Client: The target is a carrier domain-containing protein from the Rhizobium/Agrobacterium group.

Target sequence: MTESIKEQTQLIVDWIKTLNDGMRDVDLDEDLFDSGLVSSLKFMQLVLLIERVTGQEVDMDSVELEQFSSVNAIVDNFLLPTPALNNVV

Starting nanobody: QVQLQESGGGLVQAGGSLRLSCAASRSPGRLVELNWYRQPPGMQRELVATIHVIGGLTYADSVKGRFTISRDRARNTVYLQMNSLKPEDTGVYYCNAVLLYSLDEEPIQYWGQGTQVTVSS

The predicted pose of the binder on its target:
């Protein structure tokens, strides 16, 4: 589970790096929008990436921009609150 | 596959106000942004205002402080409130929606048919 979240986080970080020539380090607490790392055009791509990574749909009617404000905010709001699936049969 | 329908245009005196509406059909795509463009007589279309899917707003310098873009999510409608209108605001105003259907595809733009705004001096 921790390994899966780490992989999911790295996919998001790697994608943000590609938006910025692939050479810039991404601080996990850095504000993605104020810094210009993610624009409005790329924001919805980030949402789709989160959905692809988690396998769960993001409810756009209930989200707030603050939930995507940094990589750690994304982890806290979309990756960590979803506990490991326990399919006990 | 989004259908956009503008309304609210017309003739108005300088200093007056108009409110444009753009009703959008539902789509399976993910909304990226909604825009208002205008095309002045004999000129190319220019961006007037943008509303991003989570509420960030941008405006052309020529309309800042006079125009306000807003959205009613329940009605799937975007508005442009135009105050303190000037003759140079005359043109056809177009609603534009940018949608993303897949992370691996380019966003697709959709355009309405336009609504005429004429500002007399």
């Amino acid at each position: 589970m921790t390994e899966s979240i780490k992989e999911q986080t790295q996919l998001i970080v790697d994608w943000i790096k590609t938006l910025n020539d692939g050479m810039r380090d991404v601080d996990l607490d850095e504000d993605l929008f104020d810094s210009g790392l993610v624009s409005s055009l790329k924001f919805m791509q980030l949402v789709l990436l989160i959905e692809r990574v988690t396998g769960q749909e993001v409810d756009m009617d209930s989200v707030e921009l603050e939930q995507f404000s940094s990589v750690n905010a994304i982890v806290d709001n979309f990756l960590l609150p979803t506990p490991a699936l326990n399919n006990v049969v | 596959q989004v259908q956009l329908q503008e309304s609210g245009g017309g003739l108005v005196q300088a200093g007056g106000s108009l409110r444009l509406s753009c009703a959008a059909s539902r789509s399976p795509g993910r909304l990226v942004e909604l825009n208002w463009y205008r095309q002045p007589p004999g000129m190319q279309r220019e961006l007037v205002a943008t509303i991003h899917v989570i509420g960030g707003l941008t405006y052309a310098d020529s309309v800042k402080g006079r125009f306000t873009i807003s959205r009613d999510r329940a009605r799937n409608t975007v508005y442009l409130q135009m105050n303190s209108l000037k003759p140079e605001d005359t043109g056809v105003y177009y609603c534009n929606a940018v949608l993303l259907y897949s992370l691996d595809e380019e966003p697709i733009q959709y355009w309405g048919q336009g609504t005429q705004v004429t500002v007399s001096s």

Consultant: The structures and binding effects here are all model predictions, so experiments might show something different.

Client: The first design is I to M at position 54, numbering sequentially along each chain. This CDR2 isoleucine lies against the target's F43, V63, E64, L65 and F68. What happens?

Consultant: Predicted binding is improved, and this design becomes the incumbent. Methionine keeps those contacts except for F68. Its flexible side chain may fit this largely hydrophobic patch more comfortably, though the contacts alone don't explain the gain.

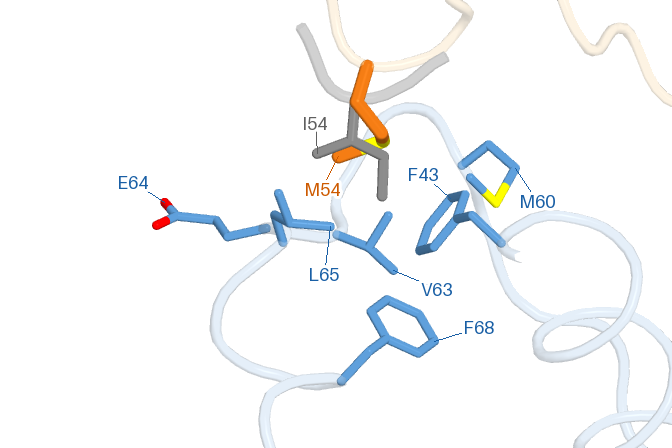
I to M at binder position 54 near the target's F43, L65 and F68, with the old side chain gray, the new one orange and target residues blue. Only one of the repeated predictions is pictured each time, with dashes for its possible hydrogen bonds; the text counts only contacts that most of the models share.

Client: What about L to N at position 100, in CDR3? The leucine rests on the target's M44, Q45 and L48.

Consultant: That design comes out behind the incumbent in the prediction. It has no reliably modelled pose, so I can't describe new contacts. A polar amide is probably a poor partner for the greasy methionine and leucine on this target helix.

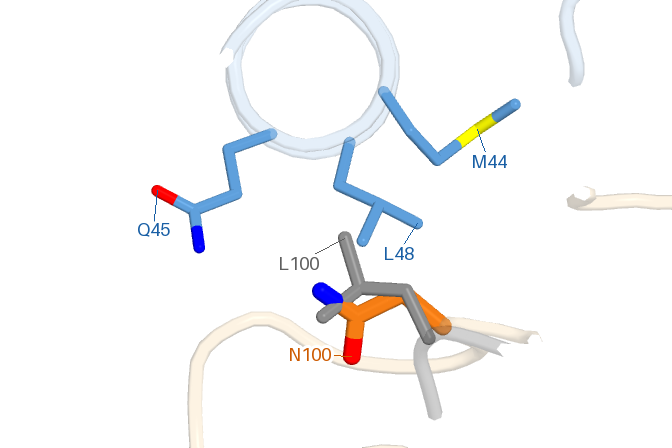
L to N at binder position 100, with the target's M44, Q45 and L48.

Client: And L to S at position 103? This CDR3 leucine touches the target's W15, Q45, L49 and R52.

Consultant: Predicted binding is sharply reduced, and the nanobody's placement becomes uncertain. Serine is small and polar, so it likely leaves bare the nonpolar surface that leucine covers. The binder keeps L103.

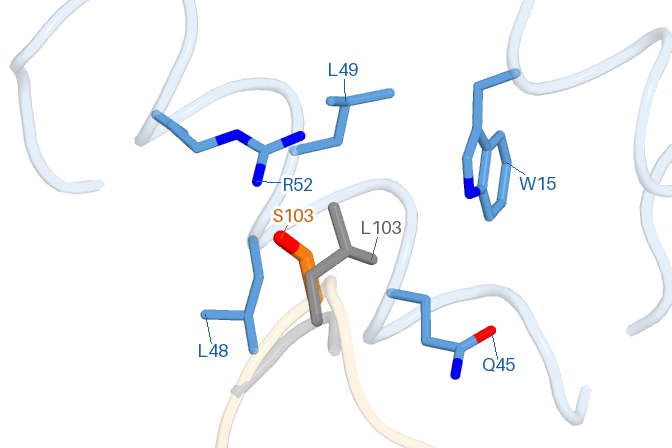
L to S at binder position 103, among the target's W15, Q45, L48, L49 and R52.

Client: How does H to D at position 52 fare? In the incumbent, this CDR2 histidine has no consistent contact with the target.

Consultant: It is expected to be a much stronger binder, and it takes over as the incumbent. The aspartate sits against the target's S40. The binder's V32 also gains contact with S40 and L41, and its V53 with S40, while M54 lets go of V63 and E64, and L103 of W15. A shorter side chain may let the loops settle closer around S40. That serine lies at the start of a helix, where a negative charge is often welcome.

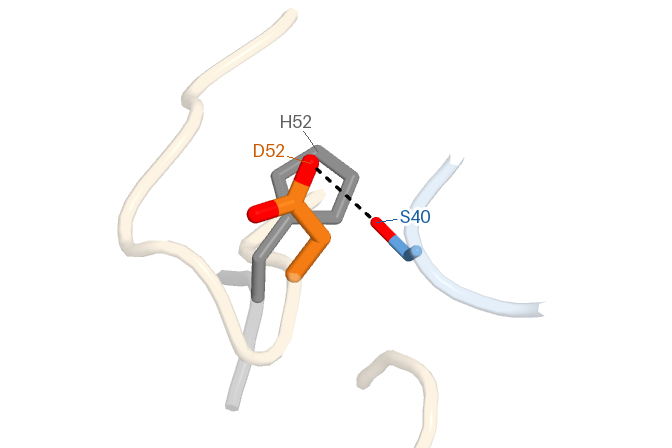
H to D at binder position 52, beside the target's S40.

Client: Take R to A at position 30, in CDR1. The arginine lies along the target's M44 and L48, forms a salt bridge with E51 and hydrogen-bonds to the backbone of V58.

Consultant: This one scores far below the incumbent in the prediction. Alanine only grazes M44 and L48, and both polar interactions are gone. Arginine seems to do double duty, covering hydrophobic surface with its stem while its charged tip reaches an acidic residue.

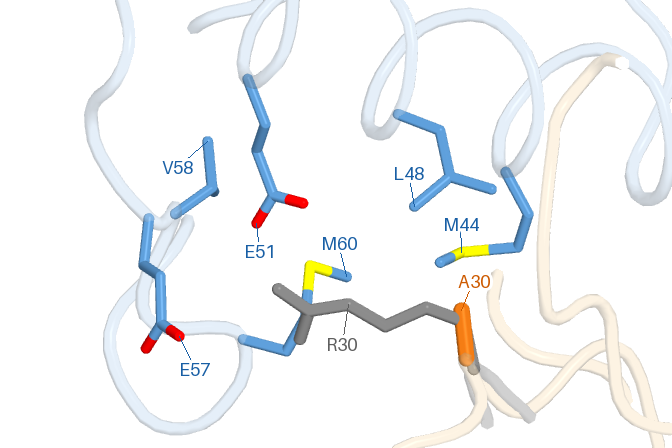
R to A at binder position 30, with target residues including M44, L48, E51 and V58.

Client: What does V to F at position 32 do? This CDR1 valine nestles against the target's S40, L41 and M44.

Consultant: Predicted binding is greatly reduced, and no dependable pose emerges. Phenylalanine is hydrophobic like valine, so size is the likely trouble. The ring may not fit so close to the target's helix.

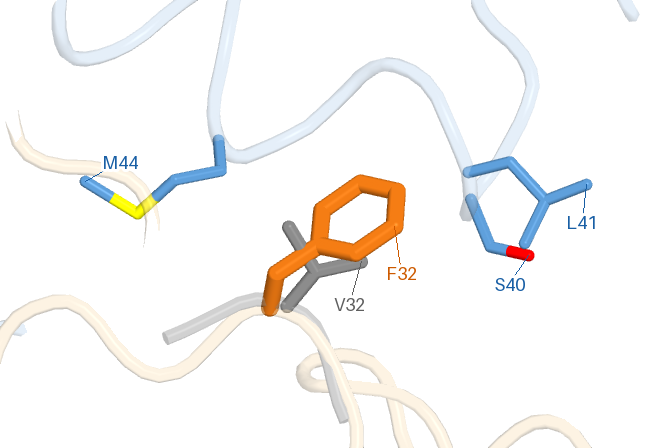
V to F at binder position 32, facing the target's S40, L41 and M44.

Client: And V to Y at position 32, replacing the same valine against the target's S40, L41 and M44?

Consultant: That too is expected to be a much weaker binder, again without a settled pose. Adding a hydroxyl doesn't rescue the ring, which supports the idea of a cramped site. V32 stays.

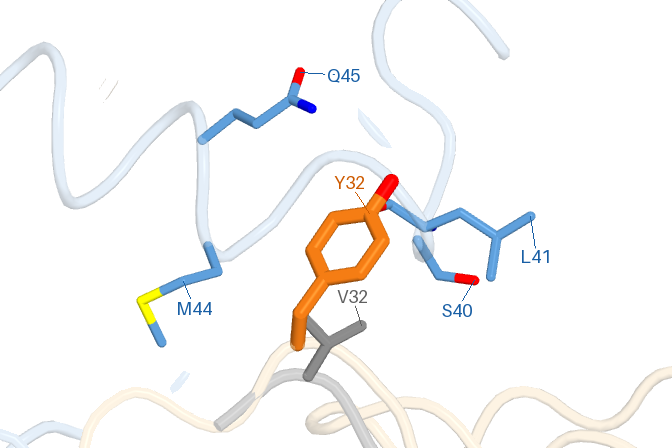
V to Y at binder position 32, with the target's S40, L41, M44 and Q45.

Client: Next is S to G at position 102, a CDR3 serine that just brushes the target's L48.

Consultant: Predicted binding is essentially unchanged, so the incumbent stands. Glycine brushes L48 too, although the binder's R30 and L103 lose their packing against it. The serine side chain apparently contributes little.

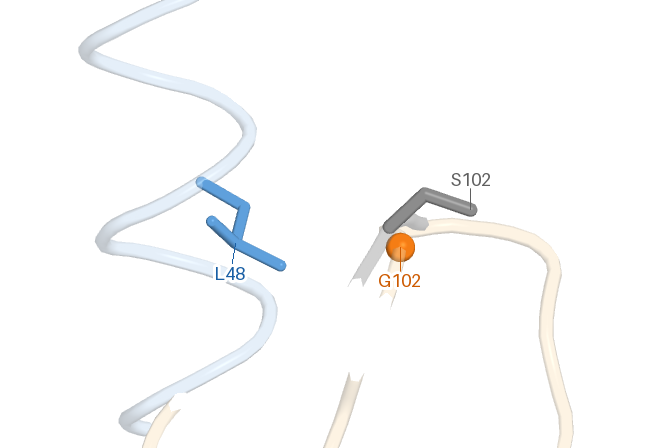
S to G at binder position 102, near the target's L48.

Client: What about G to A at position 29 together with E to D at position 33? Neither CDR1 residue touches the target consistently.

Consultant: The pair comes out ahead in the prediction, and both replacements carry forward. D33 makes a hydrogen bond to the target's S40, while A29 still has no steady contact. The binder's R30 loses its bond to the V58 backbone, and V53 its contact with M44. The shorter acid may be better placed to meet S40, and alanine may stiffen the loop, but neither can take the credit alone.

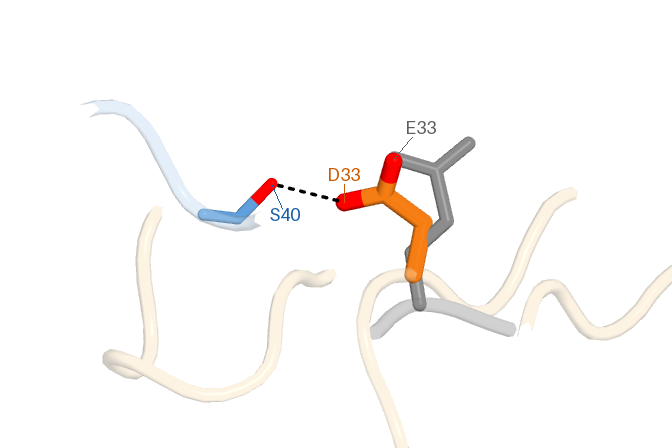
E to D at binder position 33, beside the target's S40.

Client: How about L to R at position 100? The leucine now contacts the target's L41 as well as M44, Q45 and L48.

Consultant: Predicted binding is reduced. Arginine holds on to Q45 and L48 but misses L41 and M44. Elsewhere, the binder's R30 gains a salt bridge to E57 and a bond to the V58 backbone, and D52 a hydrogen bond to S40. However, R30 slips off L48, and V32 off S40 and L41. The added polar interactions seemingly don't repay the lost packing.

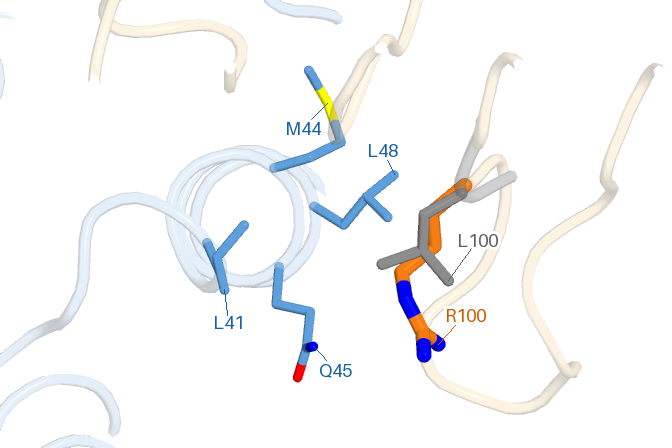
L to R at binder position 100, with the target's L41, M44, Q45 and L48.

Client: Consider S to E at position 102 with Q to N at position 109, both in CDR3. The serine skims the target's L48, and the glutamine has no regular contact.

Consultant: This design scores about level with the incumbent in the prediction and isn't kept. E102 skims L48 just as lightly, N109 finds no steady partner, and the binder's L103 loses its packing on L48. Both positions probably lie too near the margins to matter much.

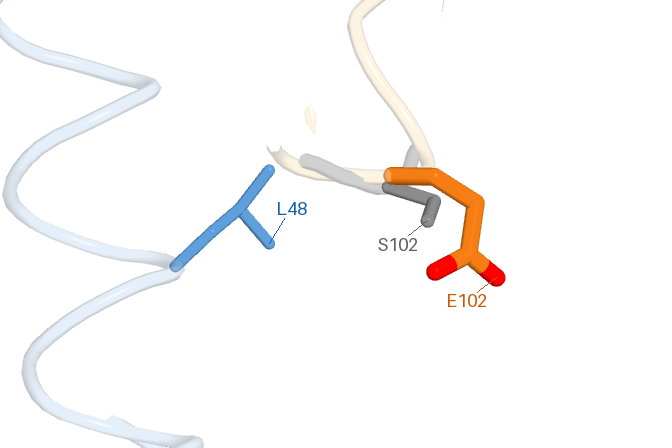
S to E at binder position 102, near the target's L48.

Client: What about Q to N at position 109 alone, where the glutamine has no lasting contact with the target?

Consultant: Predicted binding is again about the same, and the incumbent remains. Asparagine makes no lasting contact either. This suggests the previous pair wasn't hiding a gain offset by a loss.

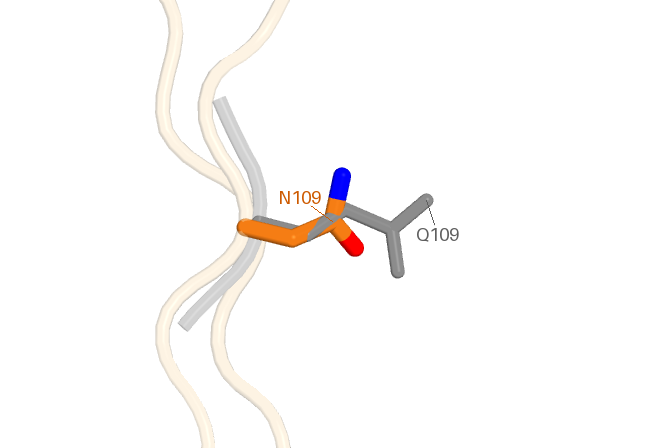
Q to N at binder position 109, with no target residue close enough to draw.

Client: And L to S at position 100, replacing the leucine that covers the target's L41, M44, Q45 and L48?

Consultant: It falls far behind in the prediction. Serine hardly reaches M44 and L48. The binder's D52 gains a hydrogen bond to S40, but R30 loses L48, and V32 loses S40 and L41. Taken with asparagine and arginine, this points to a need for nonpolar bulk here, which may also steady the CDR1 contacts.

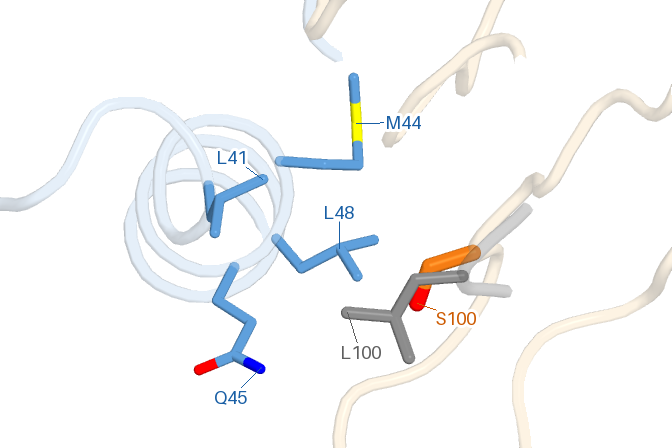
L to S at binder position 100, with the target's L41, M44, Q45 and L48.

Client: What comes of T to N at position 58? This CDR2 threonine has no stable contact with the target.

Consultant: It is expected to bind about as well as the incumbent, which stays in place. Asparagine doesn't engage the target either, so exchanging these small polar residues likely leaves the interface alone.

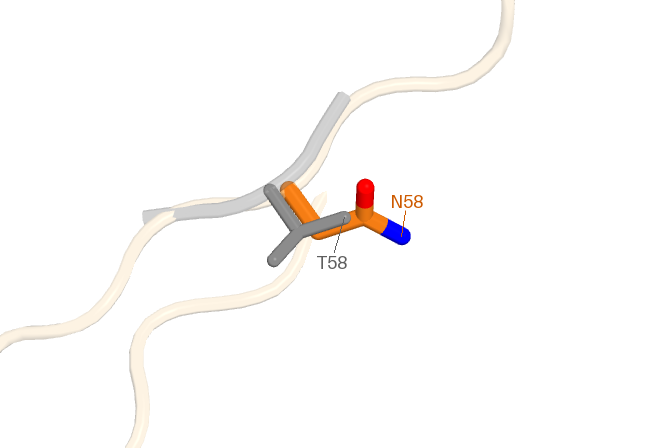
T to N at binder position 58, with no target residue within drawing range.

Client: Now D to Y at position 52, where the binder's aspartate sits against the target's S40.

Consultant: The prediction puts it below the incumbent. Tyrosine still touches S40, but the binder's D33 loses its hydrogen bond to that serine. Both tyrosine and histidine fare worse than aspartate, so a ring may crowd this spot, or the negative charge itself may matter.

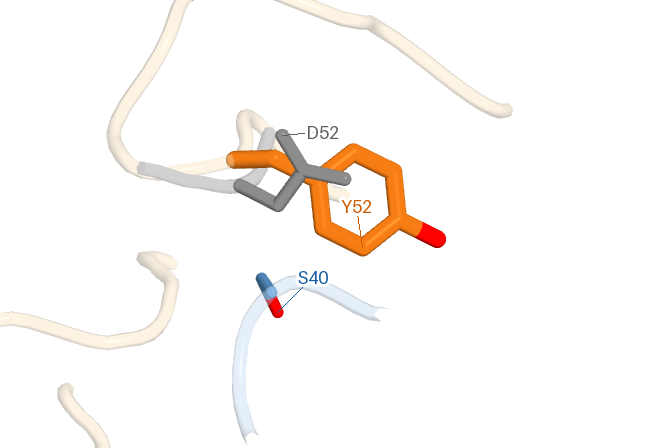
D to Y at binder position 52, beside the target's S40.

Client: What about L to V at position 31? This CDR1 leucine makes only glancing contact with the target's M44.

Consultant: Predicted binding is effectively unchanged, and the replacement isn't adopted. Valine has the same glancing contact, though the binder's L100 comes away from L41. Position 31 seems to offer the target little with either side chain.

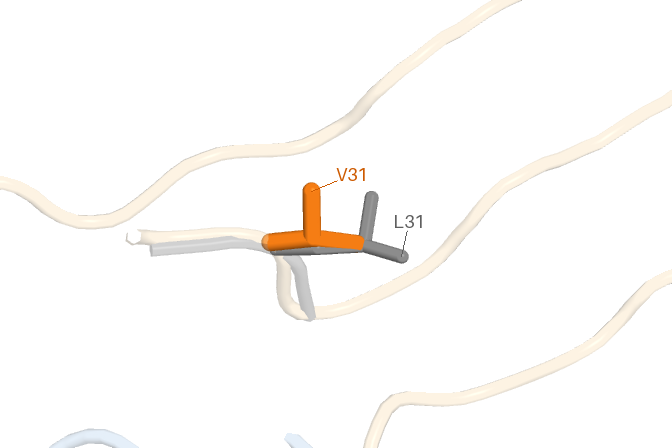
L to V at binder position 31, with no target residue near enough to be shown.

Client: And Y to N at position 101? This CDR3 tyrosine only grazes the target's L48.

Consultant: It comes out roughly even in the prediction, so the incumbent holds. Asparagine grazes L48 as well. The aromatic ring appears to do little at the interface, despite sitting next to the binder's L100.

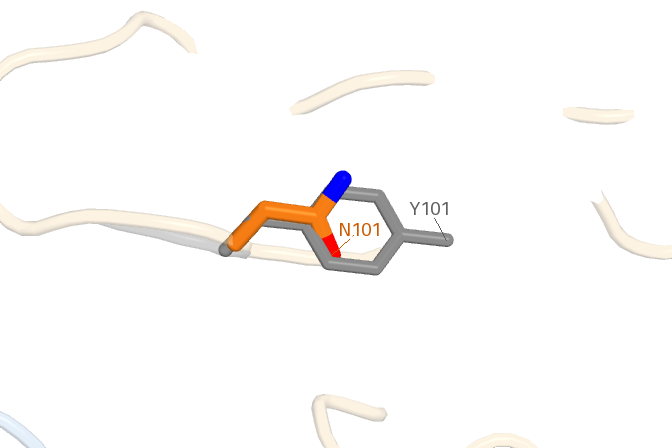
Y to N at binder position 101, with no target residue close enough to appear.

Client: What of R to F at position 30 together with L to Q at position 100? The arginine lies on the target's M44 and L48 and pairs with E51, while the leucine covers L41, M44, Q45 and L48.

Consultant: That design is expected to be a far weaker binder, and its pose is unresolved. Phenylalanine can't form the salt bridge, and glutamine brings a polar group to a hydrophobic patch. Either could be responsible, and their effects can't be separated here.

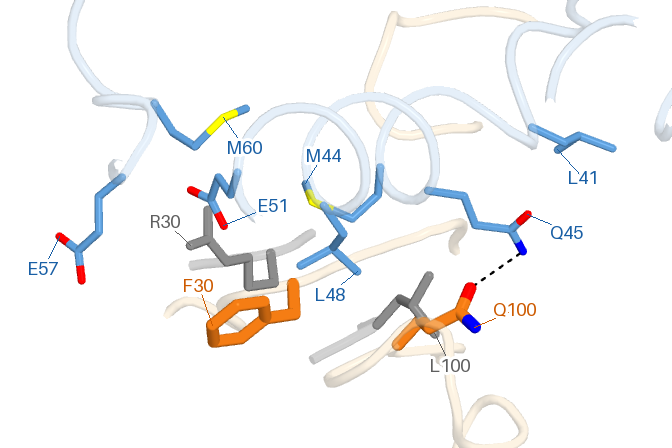
R to F at binder position 30 and L to Q at position 100, with target residues including L41, M44, L48 and E51.

Client: Which design is best overall?

Consultant: The incumbent, with G to A at position 29, E to D at position 33, H to D at position 52 and I to M at position 54. Its predicted binding is greatly improved over the start, though the modelled interface is only moderately certain.

Final sequence: QVQLQESGGGLVQAGGSLRLSCAASRSPARLVDLNWYRQPPGMQRELVATIDVMGGLTYADSVKGRFTISRDRARNTVYLQMNSLKPEDTGVYYCNAVLLYSLDEEPIQYWGQGTQVTVSS

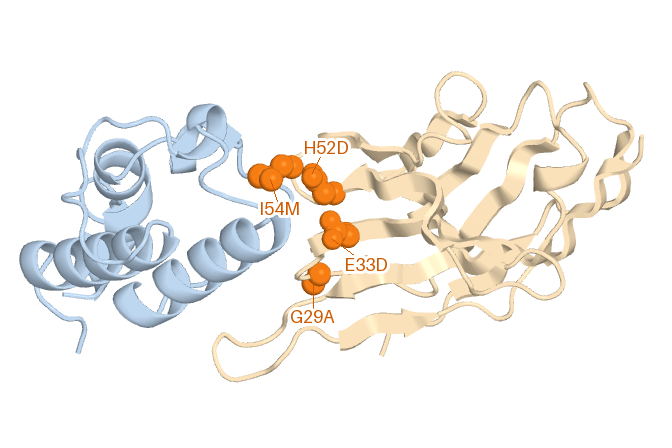
The whole final complex, with the target pale blue, the binder pale orange and side chains that differ from the start as orange spheres.

Client: So what does this target want from a binder?

Consultant: The predictions favor nonpolar cover for the target helix running from S40 to R52, with polar partners at its ends. On the binder, that means leucine at 100 over the target's L41, M44, Q45 and L48, leucine at 103 over Q45, L48, L49 and R52, and a compact valine at 32. Arginine at 30 supplies both packing and a salt bridge to the target's E51.

Around the target's S40, they favor short acidic side chains: aspartate at 52, and perhaps at 33, which appears only alongside alanine at 29. Methionine is preferred to isoleucine at 54, where it ends up against the target's F33, S39, S40, F43 and L65. The binder's R73 and D104 form modelled salt bridges with the target's D61 and R52, and its V53 and P107 add packing, but no design tests these positions.

Binder positions 31, 58, 101, 102 and 109 appear indifferent to the replacements tried. The predictions argue against rings at 32 and 52, polar or charged residues at 100, serine at 103, and trimming away the arginine at 30.